# Fitting a minibinder to an acyl-CoA thioester hydrolase

The starting design is an 83-residue minibinder whose strands lie across a strand, a helix and the C-terminal tail of its target, an acyl-CoA thioester hydrolase from Pseudomonadota. Every structure and outcome here is computed, and nothing has been measured.

Target sequence: MDEPLSLDSFPARVREKLRYCDTDRQGHVNNAVFSEMLEAGRVALFYDSAAPVADEGCAFALVRLELDLMAELFWPGHVDVGTGIVEIGRSSMTLVQLVCKEDGMPVAKARTVIVQLNQAARRSQPFSDAARAALSRHALPRQTQG

Starting binder: GELSVEVVRKGDNVIVTLQKGKNKNSFTAPFGKDVANPVRLSKDLTLYPSLSYDEDDPNKVKVVVADEKGNAKAFDLRIKELQ

Folding the sequences together gives this model.
């Protein structure tokens, strides 16, 4: 599936303020900060509704992060993080995320795989129909051309 | 009318069609791949289907359809062969 290069199609978006403490002496934002910004986007998606998205007794665990850094990011300013779901499997889901500067320029994109984990059993657990329904409302529209 | 869902295989793809009353729309996805895709049936109605495949039978699928209010309905279907 082709991934979008603008935030227009993303169902969830958050704005993150860049912090001086996360930069080098020339104001270049450390690459590790992208992982934190991406996490903020995922958190907003999972906790945006009034009801928990994960099934009872379960938590979401990140099992894969593919991050492409597309441009340098400098303090000061803000970025917008878009997050959308592209796949909901039996016990895992695949997300696409995009980080853009305020002017819309993409600076990073990510593909993440998240598993629903039964905390007591320490094993993956299939999504219930209710969990699938809650997650599916955050689906990223398919991009067949651009 | 009641919501209906159909999944039809066409070559390497499946076409997932949702219909409610006279409103009908579909999307295409690769055969065998779990997907989620919003489907706009009318100006005021968007539904959120997800398609997943049975672990043992590739012609068995489950489609869970959510609406904007959080209501959901599940459909256990067999893929129909078109061509």
């Amino acid at each position: 599936m082709d991934e979008p290069l603008s935030l227009d199609s993303f169902p969830a978006r958050v704005r993150e303020k860049l912090r001086y403490c996360d930069t080098d002496r020339q104001g270049h934002v450390n690459n590790a900060v992208f992982s934190e910004m991406l996490e903020a986007g995922r958190v907003a998606l999972f906790y945006d509704s009034a009801a928990p998205v994960a099934d009872e007794g379960c938590a979401f665990a990140l099992v894969r992060l593919e991050l492409d850094l597309m441009a340098e990011l400098f303090w000061p300013g803000h970025v917008d993080v878009g997050t959308g779901i592209v796949e909901i499997g039996r016990s895992s889901m695949t997300l696409v995320q995009l980080v853009c500067k305020e002017d819309g320029m993409p600076v990073a994109k990510a593909r993440t795989v998240i598993v629903q984990l039964n905390q007591a059993a320490r094993r993956s657990q299939p999504f219930s129909d209710a969990a699938r329904a809650a997650l599916s409302r955050h689906a990223l529209p398919r991009q067949t051309q651009g | 009318g009641e919501l209906s869902v159909e999944v039809v295989r066409k070559g390497d793809n499946v076409i997932v069609t949702l219909q409610k009353g006279k409103n009908k729309n579909s999307f295409t996805a690769p055969f065998g791949k779990d997907v989620a895709n919003p489907v706009r049936l009318s100006k005021d109605l968007t539904l959120y289907p997800s398609l997943s495949y049975d672990e043992d039978d590739p012609n068995k699928v489950k489609v869970v359809v959510a609406d904007e209010k959080g209501n959901a309905k599940a459909f256990d279907l067999r893929i129909k062969e078109l061509q």

The binder's fourth strand, through Ala36, Asn37 and Pro38, runs from target Ile88 to the tail around Pro141 and Arg142. Binder Tyr48, Val64 and Ala66 cover the helix, where binder Lys62 forms a salt bridge with target Asp129.

## Along the target's strand

Binder Ala36 rests against target Ile88. What does a larger hydrophobic side chain do in A36I? Predicted binding is about the same, so alanine stays. The isoleucine also reaches target Ile85, Val86 and Ala139, which suggests spare room but little reward for filling it.

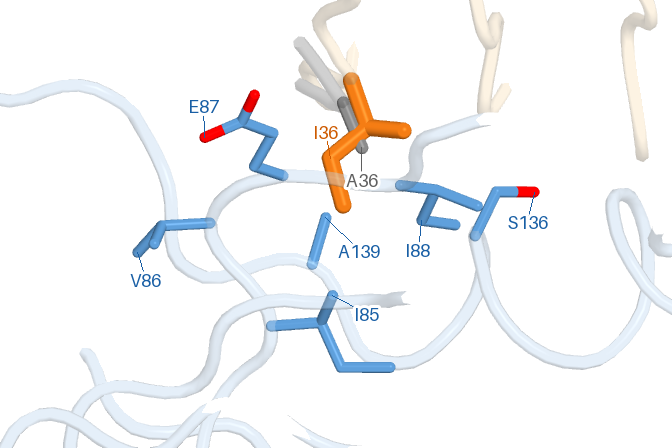
A36I, with the old side chain in gray, the new one in orange and target residues, including Ile85, Val86, Ile88 and Ala139, in blue. Dashes in these pictures mark polar contacts in a single prediction; the description keeps to bonds found in a majority of the models.

What if A36D puts a charge beside target Ile88 instead? This mutant is far less likely to bind, by the model, and has no reliable placement. A carboxylate probably pays too much for shedding water in this hydrophobic spot.

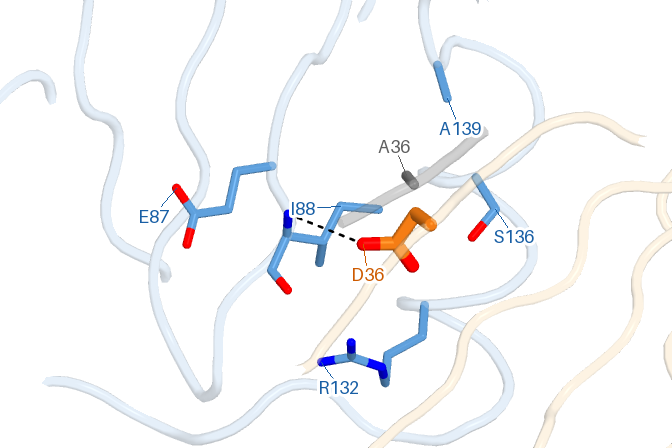
A36D beside target Ile88, Ser136 and Ala139.

Binder Asp34 lies against target Gly89, while binder Val35 and Glu55 graze target Val86 and Arg90, respectively. How does D34R+V35E+E55D fare? Computed binding hardly moves, and the edits are dropped. The new residues form salt bridges with target Glu87, Arg142 and Arg90, in that order, and binder Ala36 gains backbone hydrogen bonds. Competition from water may leave such surface pairings worth little.

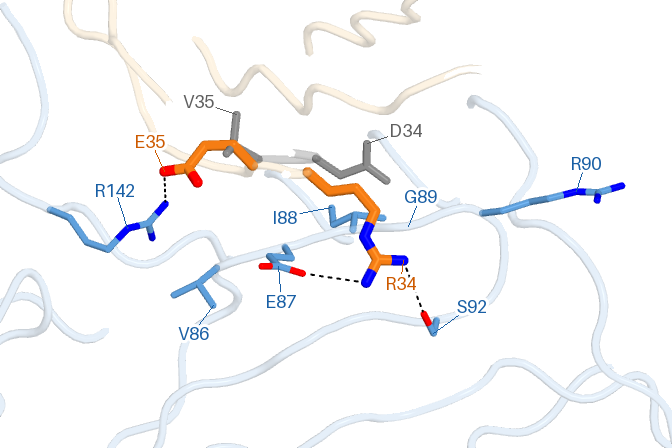
D34R+V35E near target Glu87, Gly89 and Arg142.

## The helix and the tail

Binder Val64, on the sixth strand, touches Ala133 of the target helix. What follows from V64E? Predicted binding is much weaker, and the binder's position becomes uncertain. Glutamate probably spoils a nonpolar contact and may also repel nearby target Asp129.

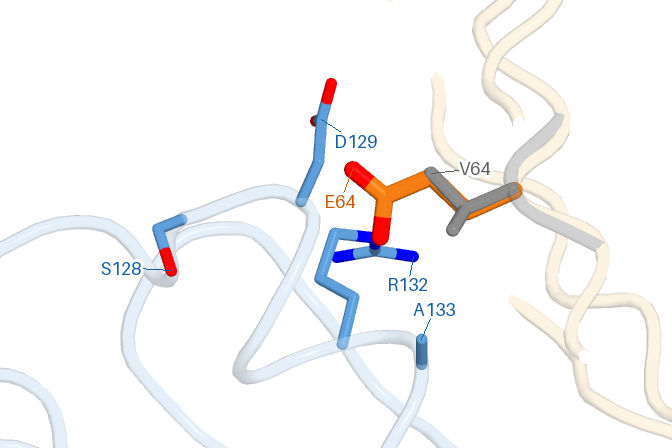
V64E laid onto the earlier design's pose, near target Asp129, Arg132 and Ala133.

Binder Pro38 sits against Ala139 and Pro141 in the target's tail. What does P38A do? The predicted effect is strongly positive, and this mutant becomes the current lead. Ala38 still touches target Pro141, while backbone hydrogen bonds now join binder Ala36 to target Val86 and binder Ser26 to target Gln145. Binder Phe27 also meets target Thr144. Proline restricts the backbone and lacks an amide hydrogen, so replacing it plausibly lets the strand pair more freely.

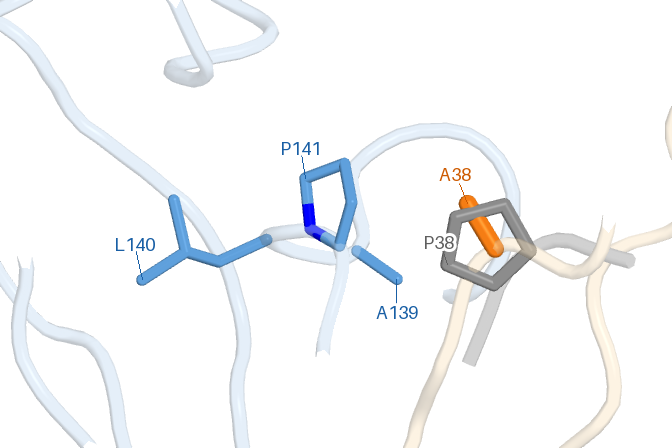
P38A beside target Ala139, Leu140 and Pro141.

Besides that Ala38 contact, the current lead has Val64 against target Arg132 and Ala133, and a backbone hydrogen bond from its Glu68 to target Arg137. Where does A38I+V64A+E68Q take it? Computed binding goes down sharply, leaving no dependable complex. Crowding at binder position 38 or lost packing at 64 could be responsible, but the edits cannot be separated.

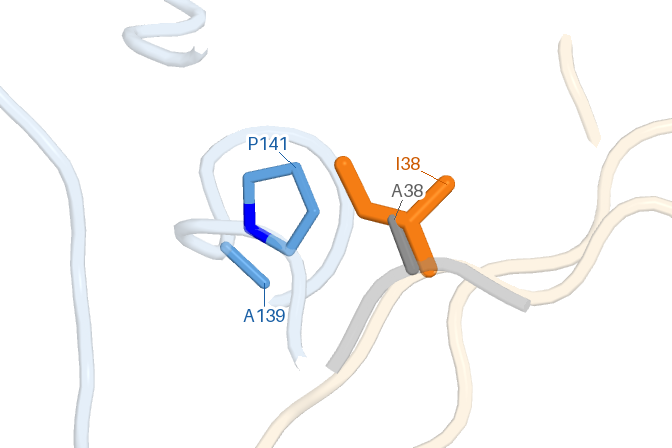
A38I next to target Ala139 and Pro141.

Binder Ala29, on the third strand, has no consistent contact with the target. Does A29N matter? The mutant is predicted to bind better and takes over as the current lead. Asn29 hydrogen-bonds to target Arg142, probably helping to hold the tail. Meanwhile, target Arg132 trades its contact with binder Ser50 for a hydrogen bond with binder Ser52.

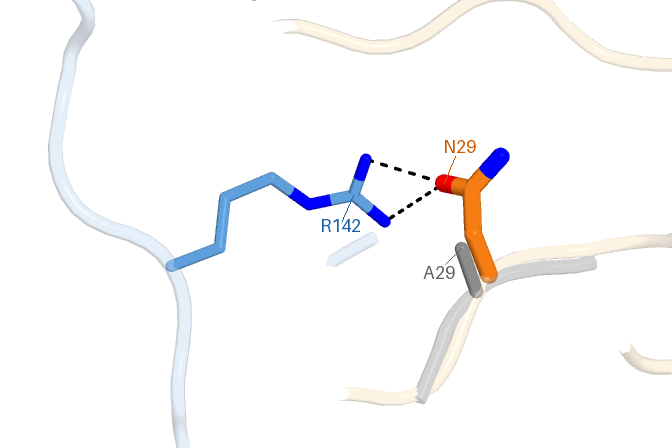
A29N with target Arg142.

## Around the target's strand and helix

Binder Asp34 touches target Ile88 and Gly89, and binder Glu55 and Lys62 form salt bridges with target Arg90 and Asp129, respectively. What comes of D34H+E55K+K62T? It is predicted to bind far worse. The binder sits differently, with His34 and Lys55 making no lasting contact and Thr62 just brushing target Arg122. Lost charge pairing is a plausible cause, though no single edit can be blamed.

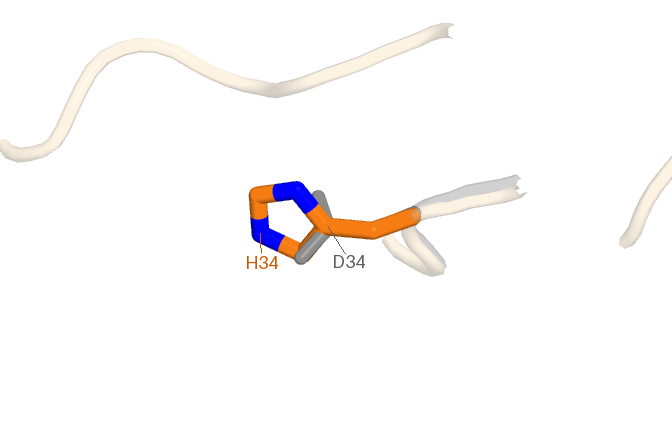
D34H with the old binder laid onto the new pose and no target residue close enough to draw.

Binder Ser52 lies against target Gly89 and hydrogen-bonds to target Arg132. How does S52E play out? Predicted binding is far weaker, and no trustworthy arrangement emerges. Despite the neighbouring arginine, the site may be too tight for a long, charged side chain.

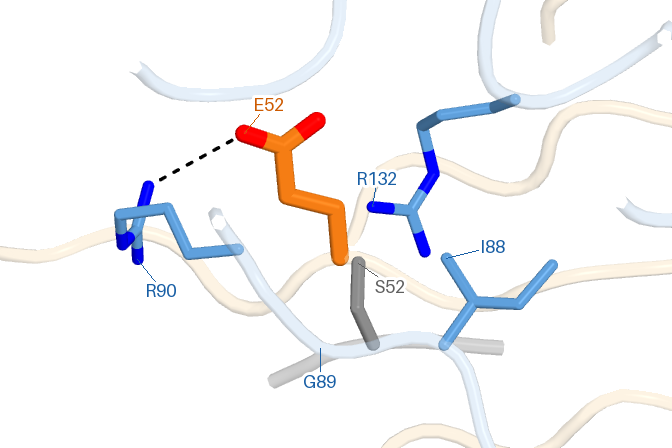
S52E among target Gly89, Arg90 and Arg132.

Binder Ala66 meets target Ala133 and Arg137. What happens with A66I? Computed binding falls steeply. Isoleucine touches the same residues, but the backbone hydrogen bond from binder Tyr48 to target Ser136 disappears. The extra bulk may prop the sheet away from the helix.

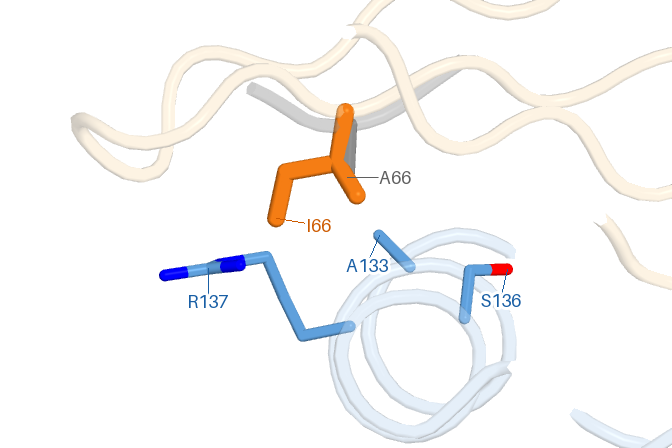
A66I facing target Ala133, Ser136 and Arg137.

Binder Ala36 now pairs its backbone with target Val86 while touching target Ile88. What about A36H? The predicted effect is strongly negative, and the binder cannot be placed with confidence. Since isoleucine is tolerated in the starting design and aspartate is not, polarity or ring shape seems a likelier problem than size alone.

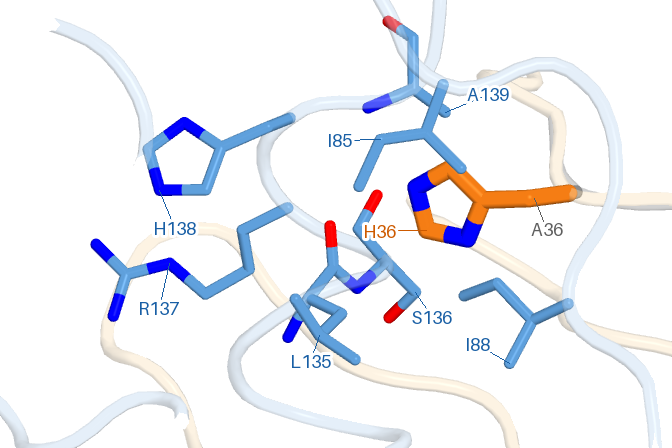
A36H laid onto the earlier design's pose, near target Ile85, Ile88 and Ala139.

## Across the binder's sheet

Binder Asn37 touches target Arg142 and hydrogen-bonds to its backbone, binder Pro49 has no regular partner, and binder Ser52 meets target Gly89 and Arg132. What does N37A+P49A+S52V bring? By the model, this mutant is more likely to bind, and it becomes the current lead.

Ala37 keeps the contact without that hydrogen bond, Ala49 grazes target Ser136, and Val52 nestles against target Gly89 and Arg132. Binder Phe27 shifts from target Thr144 to Arg142, which also bonds to the backbone of binder Thr28. Removing another strand proline or adding nonpolar packing may help, but neither is tested alone.

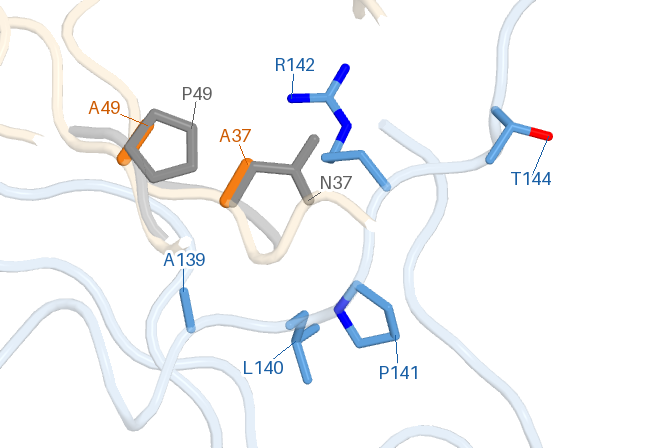
N37A+P49A with target Leu140, Pro141 and Arg142.

Binder Tyr48 lies over target Ser136 and Arg137. How does Y48K compare? It is predicted to bind much worse. Lysine keeps both contacts and hydrogen-bonds to the backbone of target Arg137, but binder Glu68 loses its bond to that residue and binder Asn25 leaves target Thr144. The broad ring probably covers the helix better than a flexible, positive chain next to an arginine.

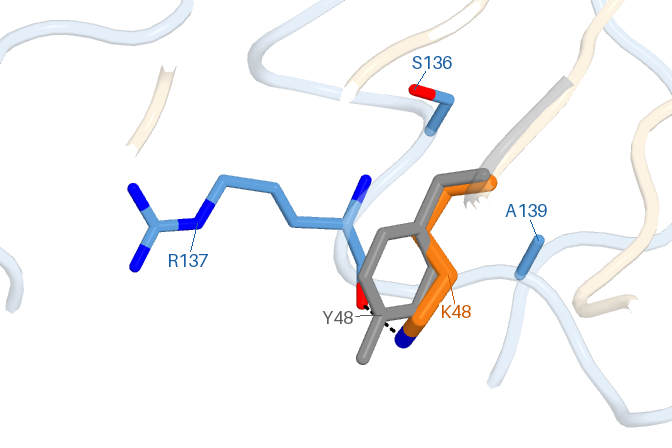
Y48K beside target Ser136, Arg137 and Ala139.

Binder Lys33 forms a salt bridge with target Glu87, close to the like charge of target Arg111. Binder Val52 touches target Gly89 and Arg132, and binder Ala66 touches target Ala133. What results from K33E+V52I+A66F? Computed binding drops heavily, with no convincing placement. Bulk at binder position 66 would echo A66I, although the charge reversal or the larger residue at 52 could contribute.

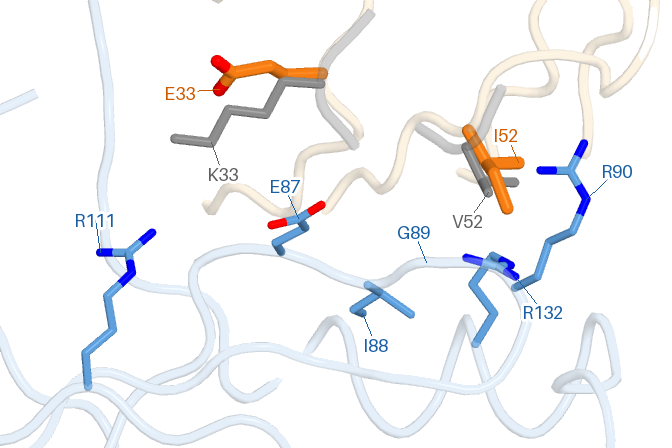
K33E+V52I near target Glu87, Gly89, Arg111 and Arg132.

Binder Ser50 is in contact with target Ile88. What is the effect of S50I? Predicted binding is much weaker. Isoleucine additionally reaches target Arg132 and Ser136, and that arginine now lies close to the like charge of binder Lys62. The added contacts may reflect crowding more than fit.

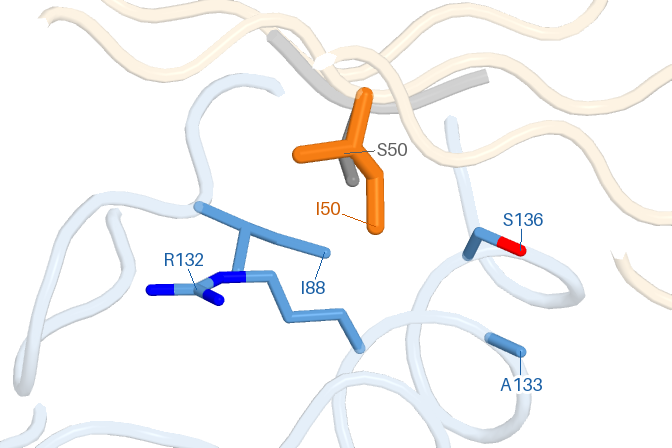
S50I among target Ile88, Arg132 and Ser136.

Binder Phe27, Asp34 and Ser50 touch target Arg142, Gly89 and Ile88, respectively. How does F27Y+D34S+S50D turn out? The model makes it far less likely to bind. Tyr27 keeps its partner, Ser34 only skims the target, and Asp50 forms a salt bridge with target Arg132, while binder Lys33 loses its bridge to target Glu87. A partly buried charge at binder position 50 may be costly, but its share is unknown.

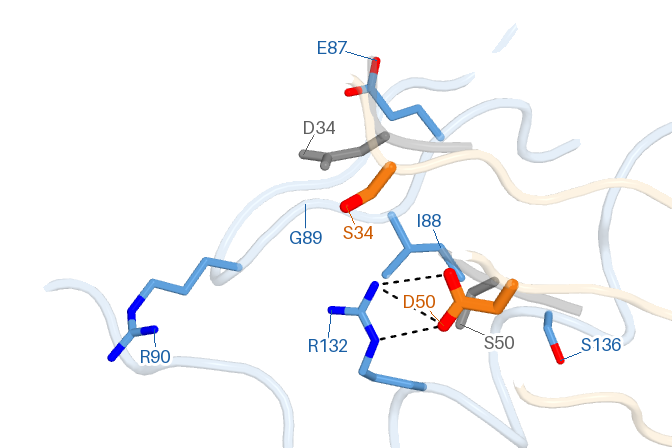
D34S+S50D near target Glu87, Ile88 and Arg132.

Binder Lys62 leans on target Asp129 and pairs with its charge. What changes with K62H? Computed binding stays about level, so the current lead keeps lysine. Histidine hydrogen-bonds to the same aspartate, which seems an adequate substitute for the salt bridge.

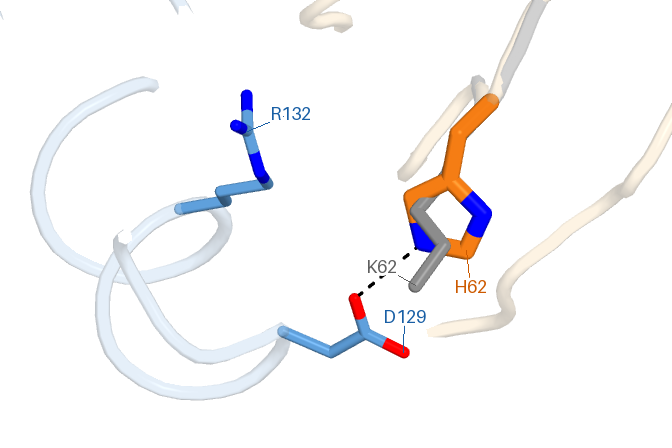
K62H with target Asp129 and Arg132.

## The whole interface

The best design carries A29N+N37A+P38A+P49A+S52V. It is predicted to bind far better than the start, with a confidently modelled interface.

Final binder: GELSVEVVRKGDNVIVTLQKGKNKNSFTNPFGKDVAAAVRLSKDLTLYASLVYDEDDPNKVKVVVADEKGNAKAFDLRIKELQ

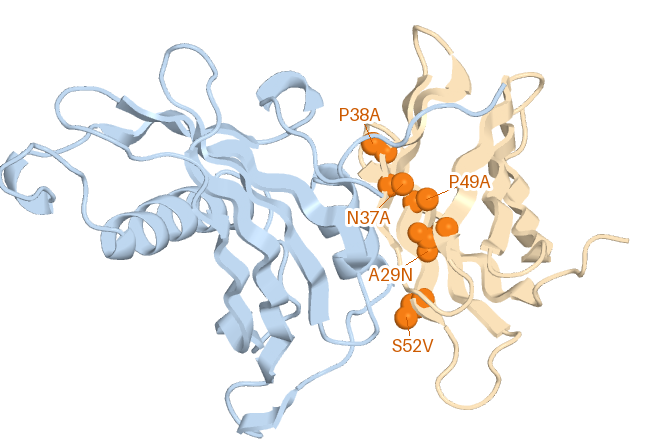
The final complex, with the target in pale blue, the binder in pale orange and side chains that differ from the start as orange spheres.

The predictions favor a binder whose fourth strand is free to pair with the target's backbone. In the final design, binder Ala36 bonds to target Val86, and binder Ala38 to target Leu140 and Arg142. Alanine in place of proline at 38 gives the clearest predicted gain. Position 36 accepts alanine or isoleucine, but neither aspartate nor histidine. Asparagine is favored at binder position 29, although its bond to target Arg142 is not among the final contacts.

Across the binder's sheet, the predictions favor compact side chains at Ser50, Val52, Val64 and Ala66, flanked by aromatic Tyr48. At the rim, either lysine or histidine at binder position 62 can partner target Asp129, and extra salt bridges bring no evident benefit. The changes to avoid in the binder, by the model, are glutamate at 52 or 64, lysine at 48, and added bulk at 50 or 66.